Q: What surface does this antibody Fv cover on its target, a bacterial DUF3617 family protein?

A: A face made mostly of beta strands, with adjoining loops. All structures and binding outcomes here are computed predictions, not measurements.

Q: The target sequence is: MRRISKCLIACAAIYAGFSLAPQTARAQDIVSQPICFNVKNEAPYKVYGSFVTDYYTRPDGIRARHKSNFRLEEAGATHKEKGYPIDRAEFCTFGPFYPGRKLELVIRTLVPVFSCKTRIDQGEIVIQGHRKPEGGTETTAKCFE

The starting antibody is: VH: QVQLQESGPGLVKPSETLSLTCTVSGFTDDDDTYHWVRQAPGKGLEWLGVILIFGDTAYNTPFTSRLTISVDTSKNQFSLKLSSVTAADTAVYYCARQDTGSSTHWGQGTLVTVSS VL: EIVLTQSPDFQSVTPKEKVTITCRASQSVGNYLHWYQQKPDQSPKLLIKHASTSLSGIPSRFSGSGSGTDFTLTINSLEAEDAATYYCQQTKDPPVTFGQGTKLEIK

In silico complex, binder last:
Amino acid sequence: MRRISKCLIACAAIYAGFSLAPQTARAQDIVSQPICFNVKNEAPYKVYGSFVTDYYTRPDGIRARHKSNFRLEEAGATHKEKGYPIDRAEFCTFGPFYPGRKLELVIRTLVPVFSCKTRIDQGEIVIQGHRKPEGGTETTAKCFE
Amino acid sequence: QVQLQESGPGLVKPSETLSLTCTVSGFTDDDDTYHWVRQAPGKGLEWLGVILIFGDTAYNTPFTSRLTISVDTSKNQFSLKLSSVTAADTAVYYCARQDTGSSTHWGQGTLVTVSS
Amino acid sequence: EIVLTQSPDFQSVTPKEKVTITCRASQSVGNYLHWYQQKPDQSPKLLIKHASTSLSGIPSRFSGSGSGTDFTLTINSLEAEDAATYYCQQTKDPPVTFGQGTKLEIK
């Protein structure tokens, strides 16, 4: 599996805090295709992170969980040779999907700094951050309820 | 079942390079972070630095000119090199693995003595 | 760099009594404050993560509280095996830092 933004499906590269009450999937809400969403880094430094599903039981009885890791370069960064943005990526995940399904987002620079549970069906997830005048950074994301 | 084991020479001469390797049970989650921490005899814990599976590092400020941390995923290892050591670098050196939920697993530690 | 200051540095305690150890951060760390126990000649052991979340296998007598700059580790009924040095650690901002430690002995 996995990395850079090439884990578009399944494996799997591509990637849980506070939450309201858990929701139970209904059969009509389960889809056969992965659900994909976009993530953008607006911080002036690179960030690392992951998106993690809760455990679920597949039809064959096996417990499963999908984890998508990412590295996003600083805001505005582009691939030196090919020109495409490298401050953002698309991630795809599997499992039961229903309106309001949340994933856990964990963000880090080189140590863990932020996590939340966020809906993935509300548009682009934006990571924000700034360097503090006294040194260090403060990194967050706008998570969807 | 995460296991970490430090290895390397227990005695290093002043001005030379201290070199340690941490063997891990596997790099199964590429968002885990891998740390070196040391503890001088009778003293507290001092964080040295961190490496991600992708090779990016951060070092504690006093060590930025002397410390190199590296990873070799094919060998299930990450390593520490600390150059120009003095007696002040005598310590037990620990490697540690931290997951995204902030759970941490530590090696047993290895004493490195800097002495002529 | 975020400095963590623990109190007390040392405490001698009678079994079954309640023990509190405090950790004060020089600037806010949110809930990225963790507590470790270290017994002689052993590696540090994580007790509490994110200020108040207990790790699996940690006795229920250990609890943590606080947020921002002021944190407390509580041992509600001290056992003889709890004699150790306790450290707080922040992971909010690099460099990762530890408190100076609190040594706990049994009377």

How are residues named?

A: H: marks the heavy chain, L: the light chain, and target residues have no prefix. Numbering is sequential along each chain. Each design is compared with the incumbent, the best so far.

Q: What does H:D56T do in CDR-H2?

A: It is predicted to impair binding. Threonine replaces a negative charge with a neutral, branched side chain. Neither this design nor the start has a reliable placement on the target, so contacts cannot explain the result.

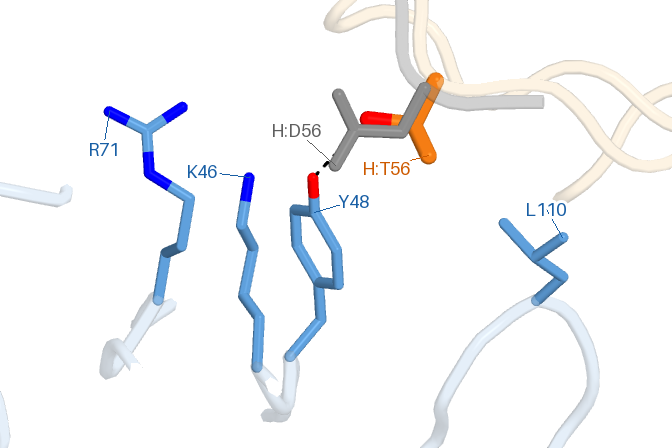
H:D56T with target K46, Y48 and R71, showing the old side chain in gray, the new one in orange and target residues in blue. Throughout, dashed lines are the polar contacts of just the one model drawn; the description keeps to bonds found in a majority of the models.

Q: And H:S102D, in CDR-H3?

A: This change is also predicted to impair binding. A small hydroxyl side chain becomes an acid, but with the docking uncertain before and after, the cause is unclear.

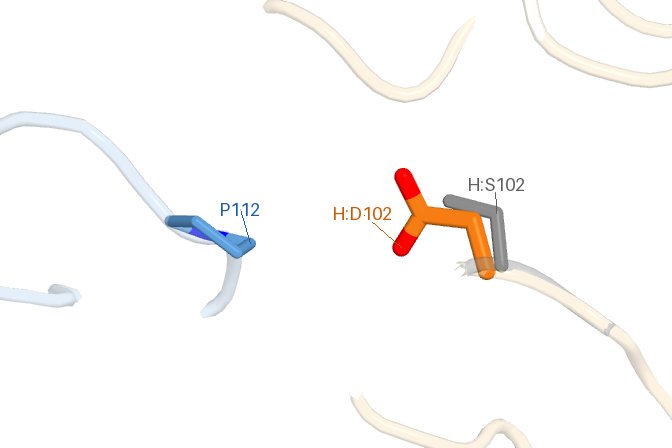
H:S102D with target P112, the old binder laid onto the new pose.

Q: How does L:D93W fare in CDR-L3?

A: Tryptophan is predicted to impair binding here. The lost charge or the added bulk could be responsible; neither model is dependable enough to say.

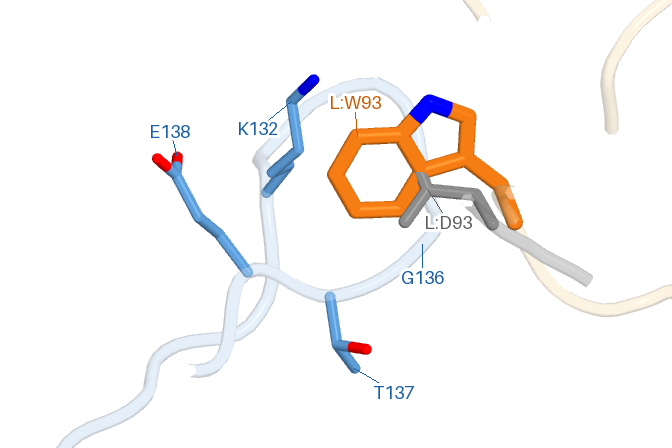
L:D93W with target K132, G136, T137 and E138.

Q: What about leucine in CDR-H2, H:D56L?

A: Like threonine, it is predicted to impair binding, and the start remains the incumbent. The placement is still uncertain, but both replacements remove the acid, which hints that the charge matters.

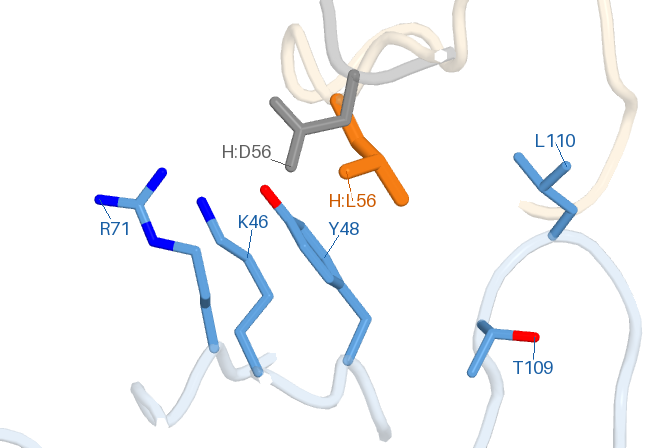
H:D56L with target K46, Y48, R71 and L110.

Q: What happens with H:D29Q in CDR-H1?

A: It is predicted to improve binding. The antibody now settles into a well-defined position, where H:Q29 hydrogen-bonds to K67. Glutamine is neutral and longer than aspartate, so it may reach the lysine more easily or ease repulsion within a run of aspartates. This design becomes the incumbent.

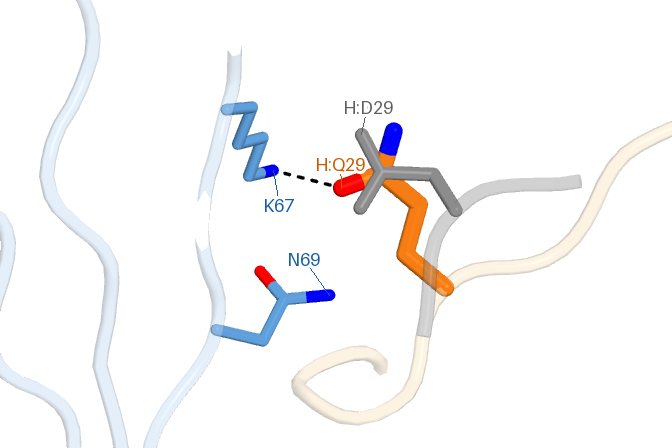
H:D29Q with target K67 and N69.

Q: Suppose that glutamine becomes tryptophan, H:Q29W?

A: That is predicted to impair binding. The amide that bonds to K67 is gone, and the docking becomes uncertain. A flexible polar side chain seems to suit this spot better than a large ring.

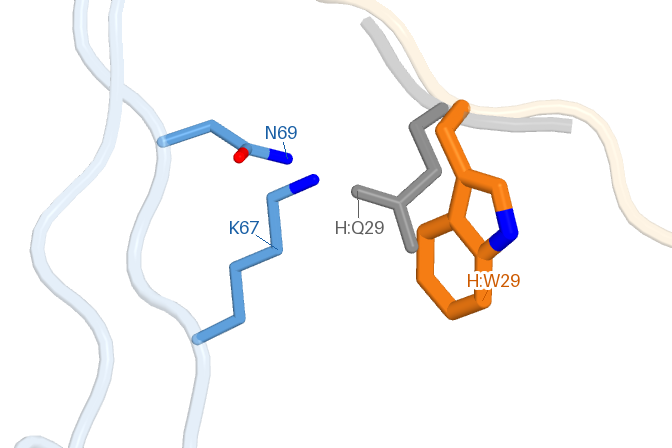
H:Q29W with target K67 and N69, the variant laid onto the earlier design's pose.

Q: Further along CDR-H1, what does H:T33W do?

A: It is predicted to impair binding severely. In the incumbent, H:T33 rests against R108 and L110, whereas the variant has no trustworthy placement. Tryptophan is probably too large for the space threonine fills.

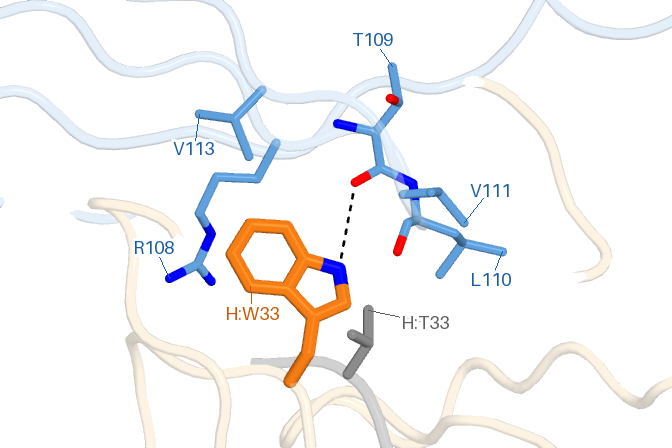
H:T33W with target R108, T109 and L110.

Q: And L:Y32G, in CDR-L1?

A: Glycine is predicted to impair binding greatly. L:Y32 lies against P112 and V113 and hydrogen-bonds to the V113 backbone. Without it the complex is poorly defined, plausibly because glycine offers neither a ring to cover that nonpolar patch nor a hydroxyl.

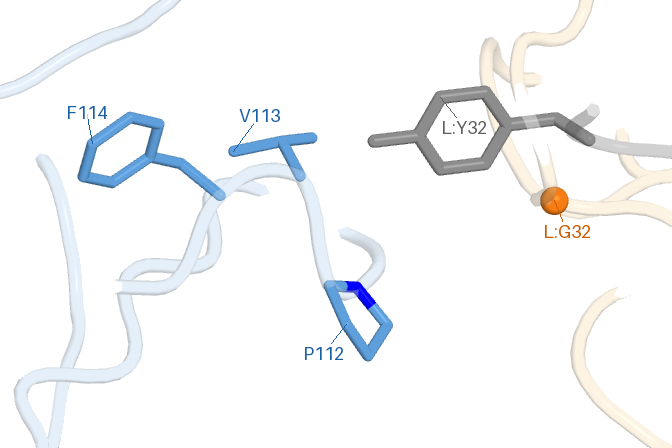
L:Y32G with target P112, V113 and F114.

Q: How does H:F54D in CDR-H2 compare with the incumbent?

A: It is predicted to impair binding by a wide margin. H:F54 presses against Y48, and the aspartate design cannot be placed with confidence. A short acid that prefers water is likely a poor substitute for an aromatic partner.

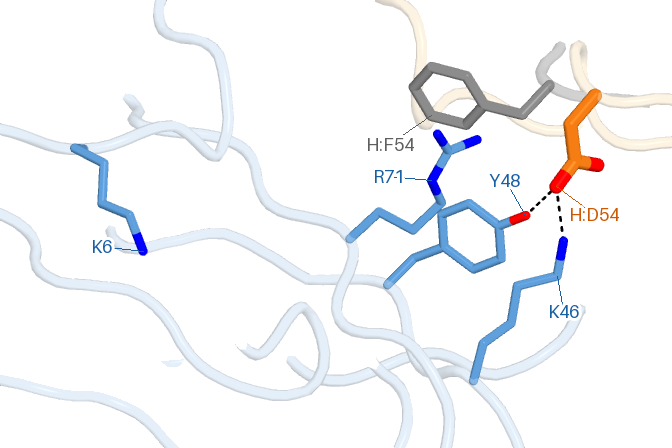
H:F54D with target K46, Y48 and R71.

Q: What about H:D56N in the same loop?

A: Asparagine is predicted to impair binding sharply. In the incumbent, H:D56 sits against K46, forms a salt bridge with it and hydrogen-bonds to Y48. Asparagine has nearly the same shape and can still hydrogen-bond, yet the docking becomes unreliable. Together with threonine and leucine, this points to a need for negative charge.

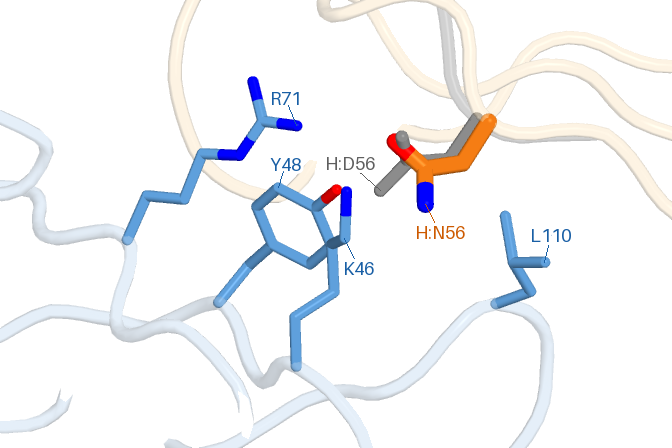
H:D56N with target K46, Y48 and R71, the variant laid onto the earlier design's pose.

Q: Back in CDR-H1, what does H:D31R do?

A: The change is predicted to impair binding. H:D31 makes a salt bridge with K67, and its backbone hydrogen-bonds to R108. The variant's contacts are uncertain, but arginine would bring positive charge beside two basic residues, so repulsion is a reasonable explanation.

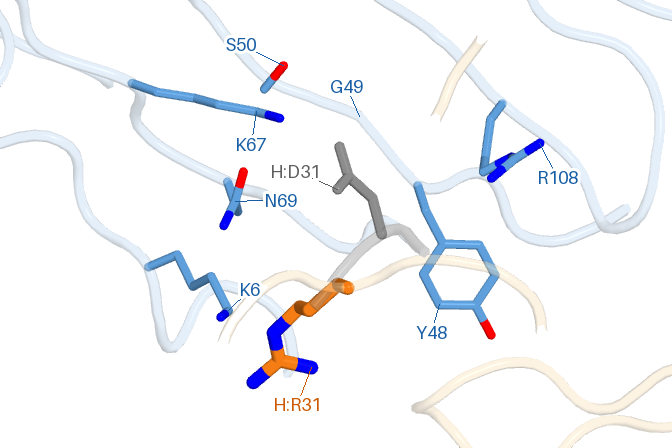
H:D31R with target S50, K67 and R108, the variant laid onto the earlier design's pose.

Q: And L:K92W, in CDR-L3?

A: It is predicted to impair binding, so the incumbent still carries only H:D29Q. L:K92 lies near K132, another positive charge, and removing that pairing might seem helpful. The variant has no dependable placement, however, and the contacts do not explain the loss.

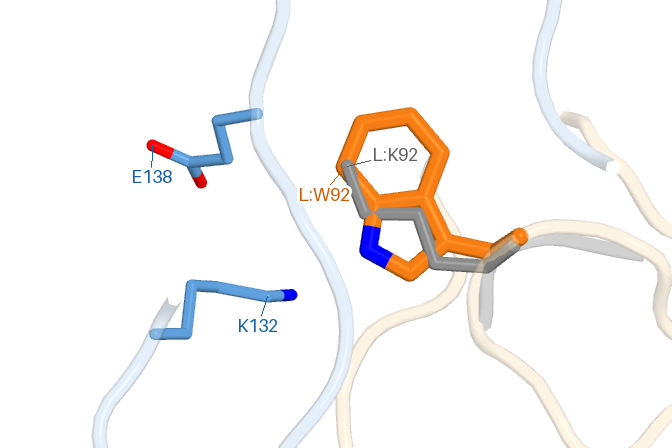
L:K92W with target K132 and E138, the variant laid onto the earlier design's pose.

Q: What happens with L:G30K in CDR-L1?

A: Lysine is predicted to improve binding greatly. The glycine has no consistent contact with the target, while L:K30 reaches E138 and forms a salt bridge. Adding a charge pair at an unused position probably drives the gain.

Other contacts shift too. H:D31 gains a hydrogen bond to S50, and L:K92 gains one to the T137 backbone. H:D56 loses its close packing with K46, and L:Y32 its bond to the V113 backbone. The new incumbent carries H:D29Q and L:G30K.

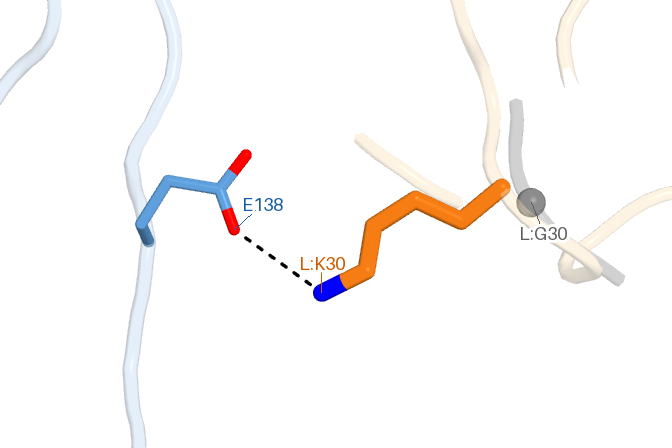
L:G30K with target E138.

Q: How does H:D31L fare in CDR-H1?

A: It is predicted to improve binding. The aspartate's hydrogen bond to S50 and salt bridge with K67 disappear, but leucine nestles against Y48, G49, S50, N69 and R108 and keeps the backbone hydrogen bond to R108. The neighboring H:D30 takes over the salt bridge with K67.

The H:Q29 backbone also gains a hydrogen bond to N69 and H:T100 meets V113, while H:T33 loses a hydrogen bond to R108. The likely benefit is fuller coverage of the strands while K67 still has an acidic partner. H:D31L joins the incumbent.

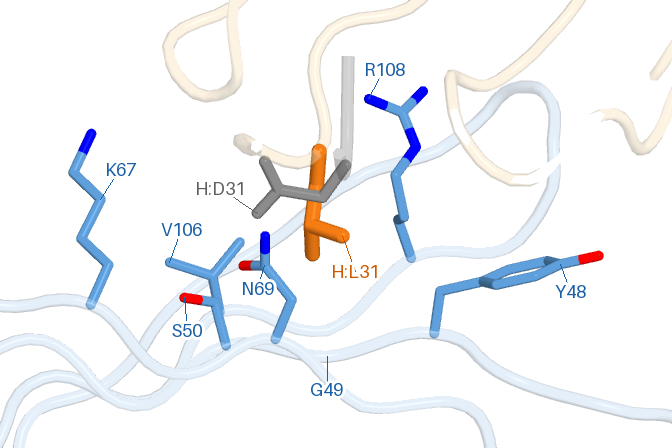
H:D31L with target Y48, G49, S50, K67, N69 and R108.

Q: What if that leucine becomes tryptophan, H:L31W?

A: Predicted binding is essentially unchanged, so the incumbent keeps leucine. Tryptophan still touches Y48, G49, N69 and R108 and retains the backbone bond to R108. It gives up S50 and adds a hydrogen bond to the G49 backbone.

Elsewhere, H:V50 gains contact with L110, but H:F54 and H:D56 no longer pack against Y48, and H:D56 loses a salt bridge with R71. The gains and losses appear to cancel.

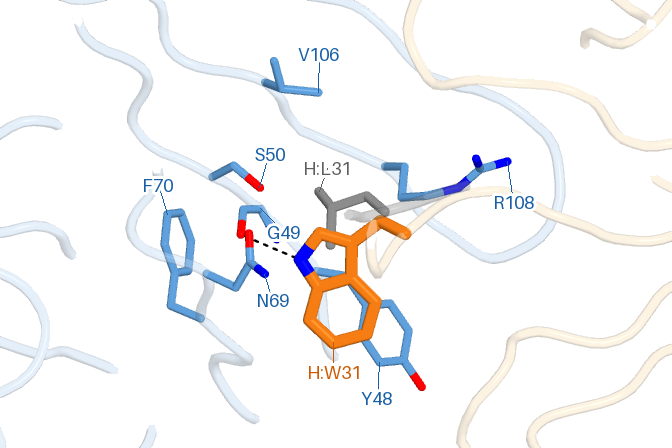
H:L31W with target Y48, G49, S50, N69 and R108.

Q: Which design ranks highest overall?

A: The one combining H:D29Q, H:D31L and L:G30K. It is predicted to bind far better than the start, and its interface is modeled with confidence.

Its sequence is: VH: QVQLQESGPGLVKPSETLSLTCTVSGFTQDLDTYHWVRQAPGKGLEWLGVILIFGDTAYNTPFTSRLTISVDTSKNQFSLKLSSVTAADTAVYYCARQDTGSSTHWGQGTLVTVSS VL: EIVLTQSPDFQSVTPKEKVTITCRASQSVKNYLHWYQQKPDQSPKLLIKHASTSLSGIPSRFSGSGSGTDFTLTINSLEAEDAATYYCQQTKDPPVTFGQGTKLEIK

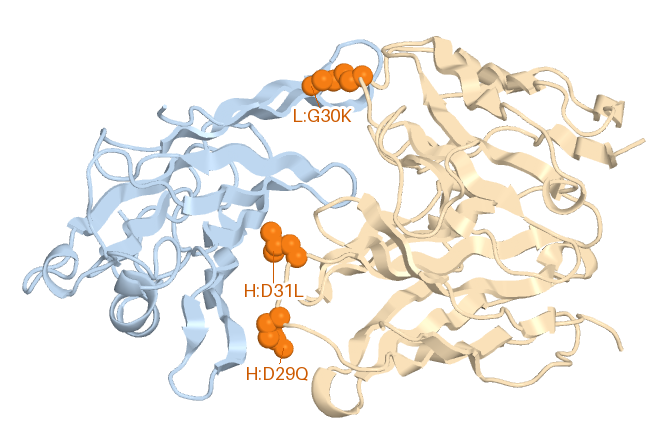
The whole final complex, with the target in pale blue, the binder in pale orange and the side chains from H:D29Q, H:D31L and L:G30K as orange spheres.

Q: What does this target want from a binder?

A: The predictions favor nonpolar packing supported by matched charges. For packing, H:L31, H:L52 and H:F54 gather around Y48, with tryptophan about as good as leucine at H:31. A compact H:T33 fits against R108. Along the hydrophobic stretch from L110 to V113, H:L52 meets L110, L:P94 and L:V96 meet V111, the aromatic L:Y32 covers P112, and H:T100 meets V113. Of these, H:L52, H:T100, L:P94 and L:V96 are never varied, so their roles rest on modeled contacts alone.

For charge, the predictions favor an acid at H:56, facing K46 and R71, and lysine at L:30, facing E138. In the top design L:K92 also pairs with E138, L:D93 with K132 and H:D30 with K67. At H:29, neutral glutamine is preferred, although its contact in that design is through its backbone to N69.

The changes to avoid, by these predictions, are above all neutralizing H:D56, stripping the ring from H:F54 or L:Y32, and putting tryptophan at H:33. Arginine at H:31, aspartate at H:102 and tryptophan at H:29, L:92 or L:93 are also disfavored.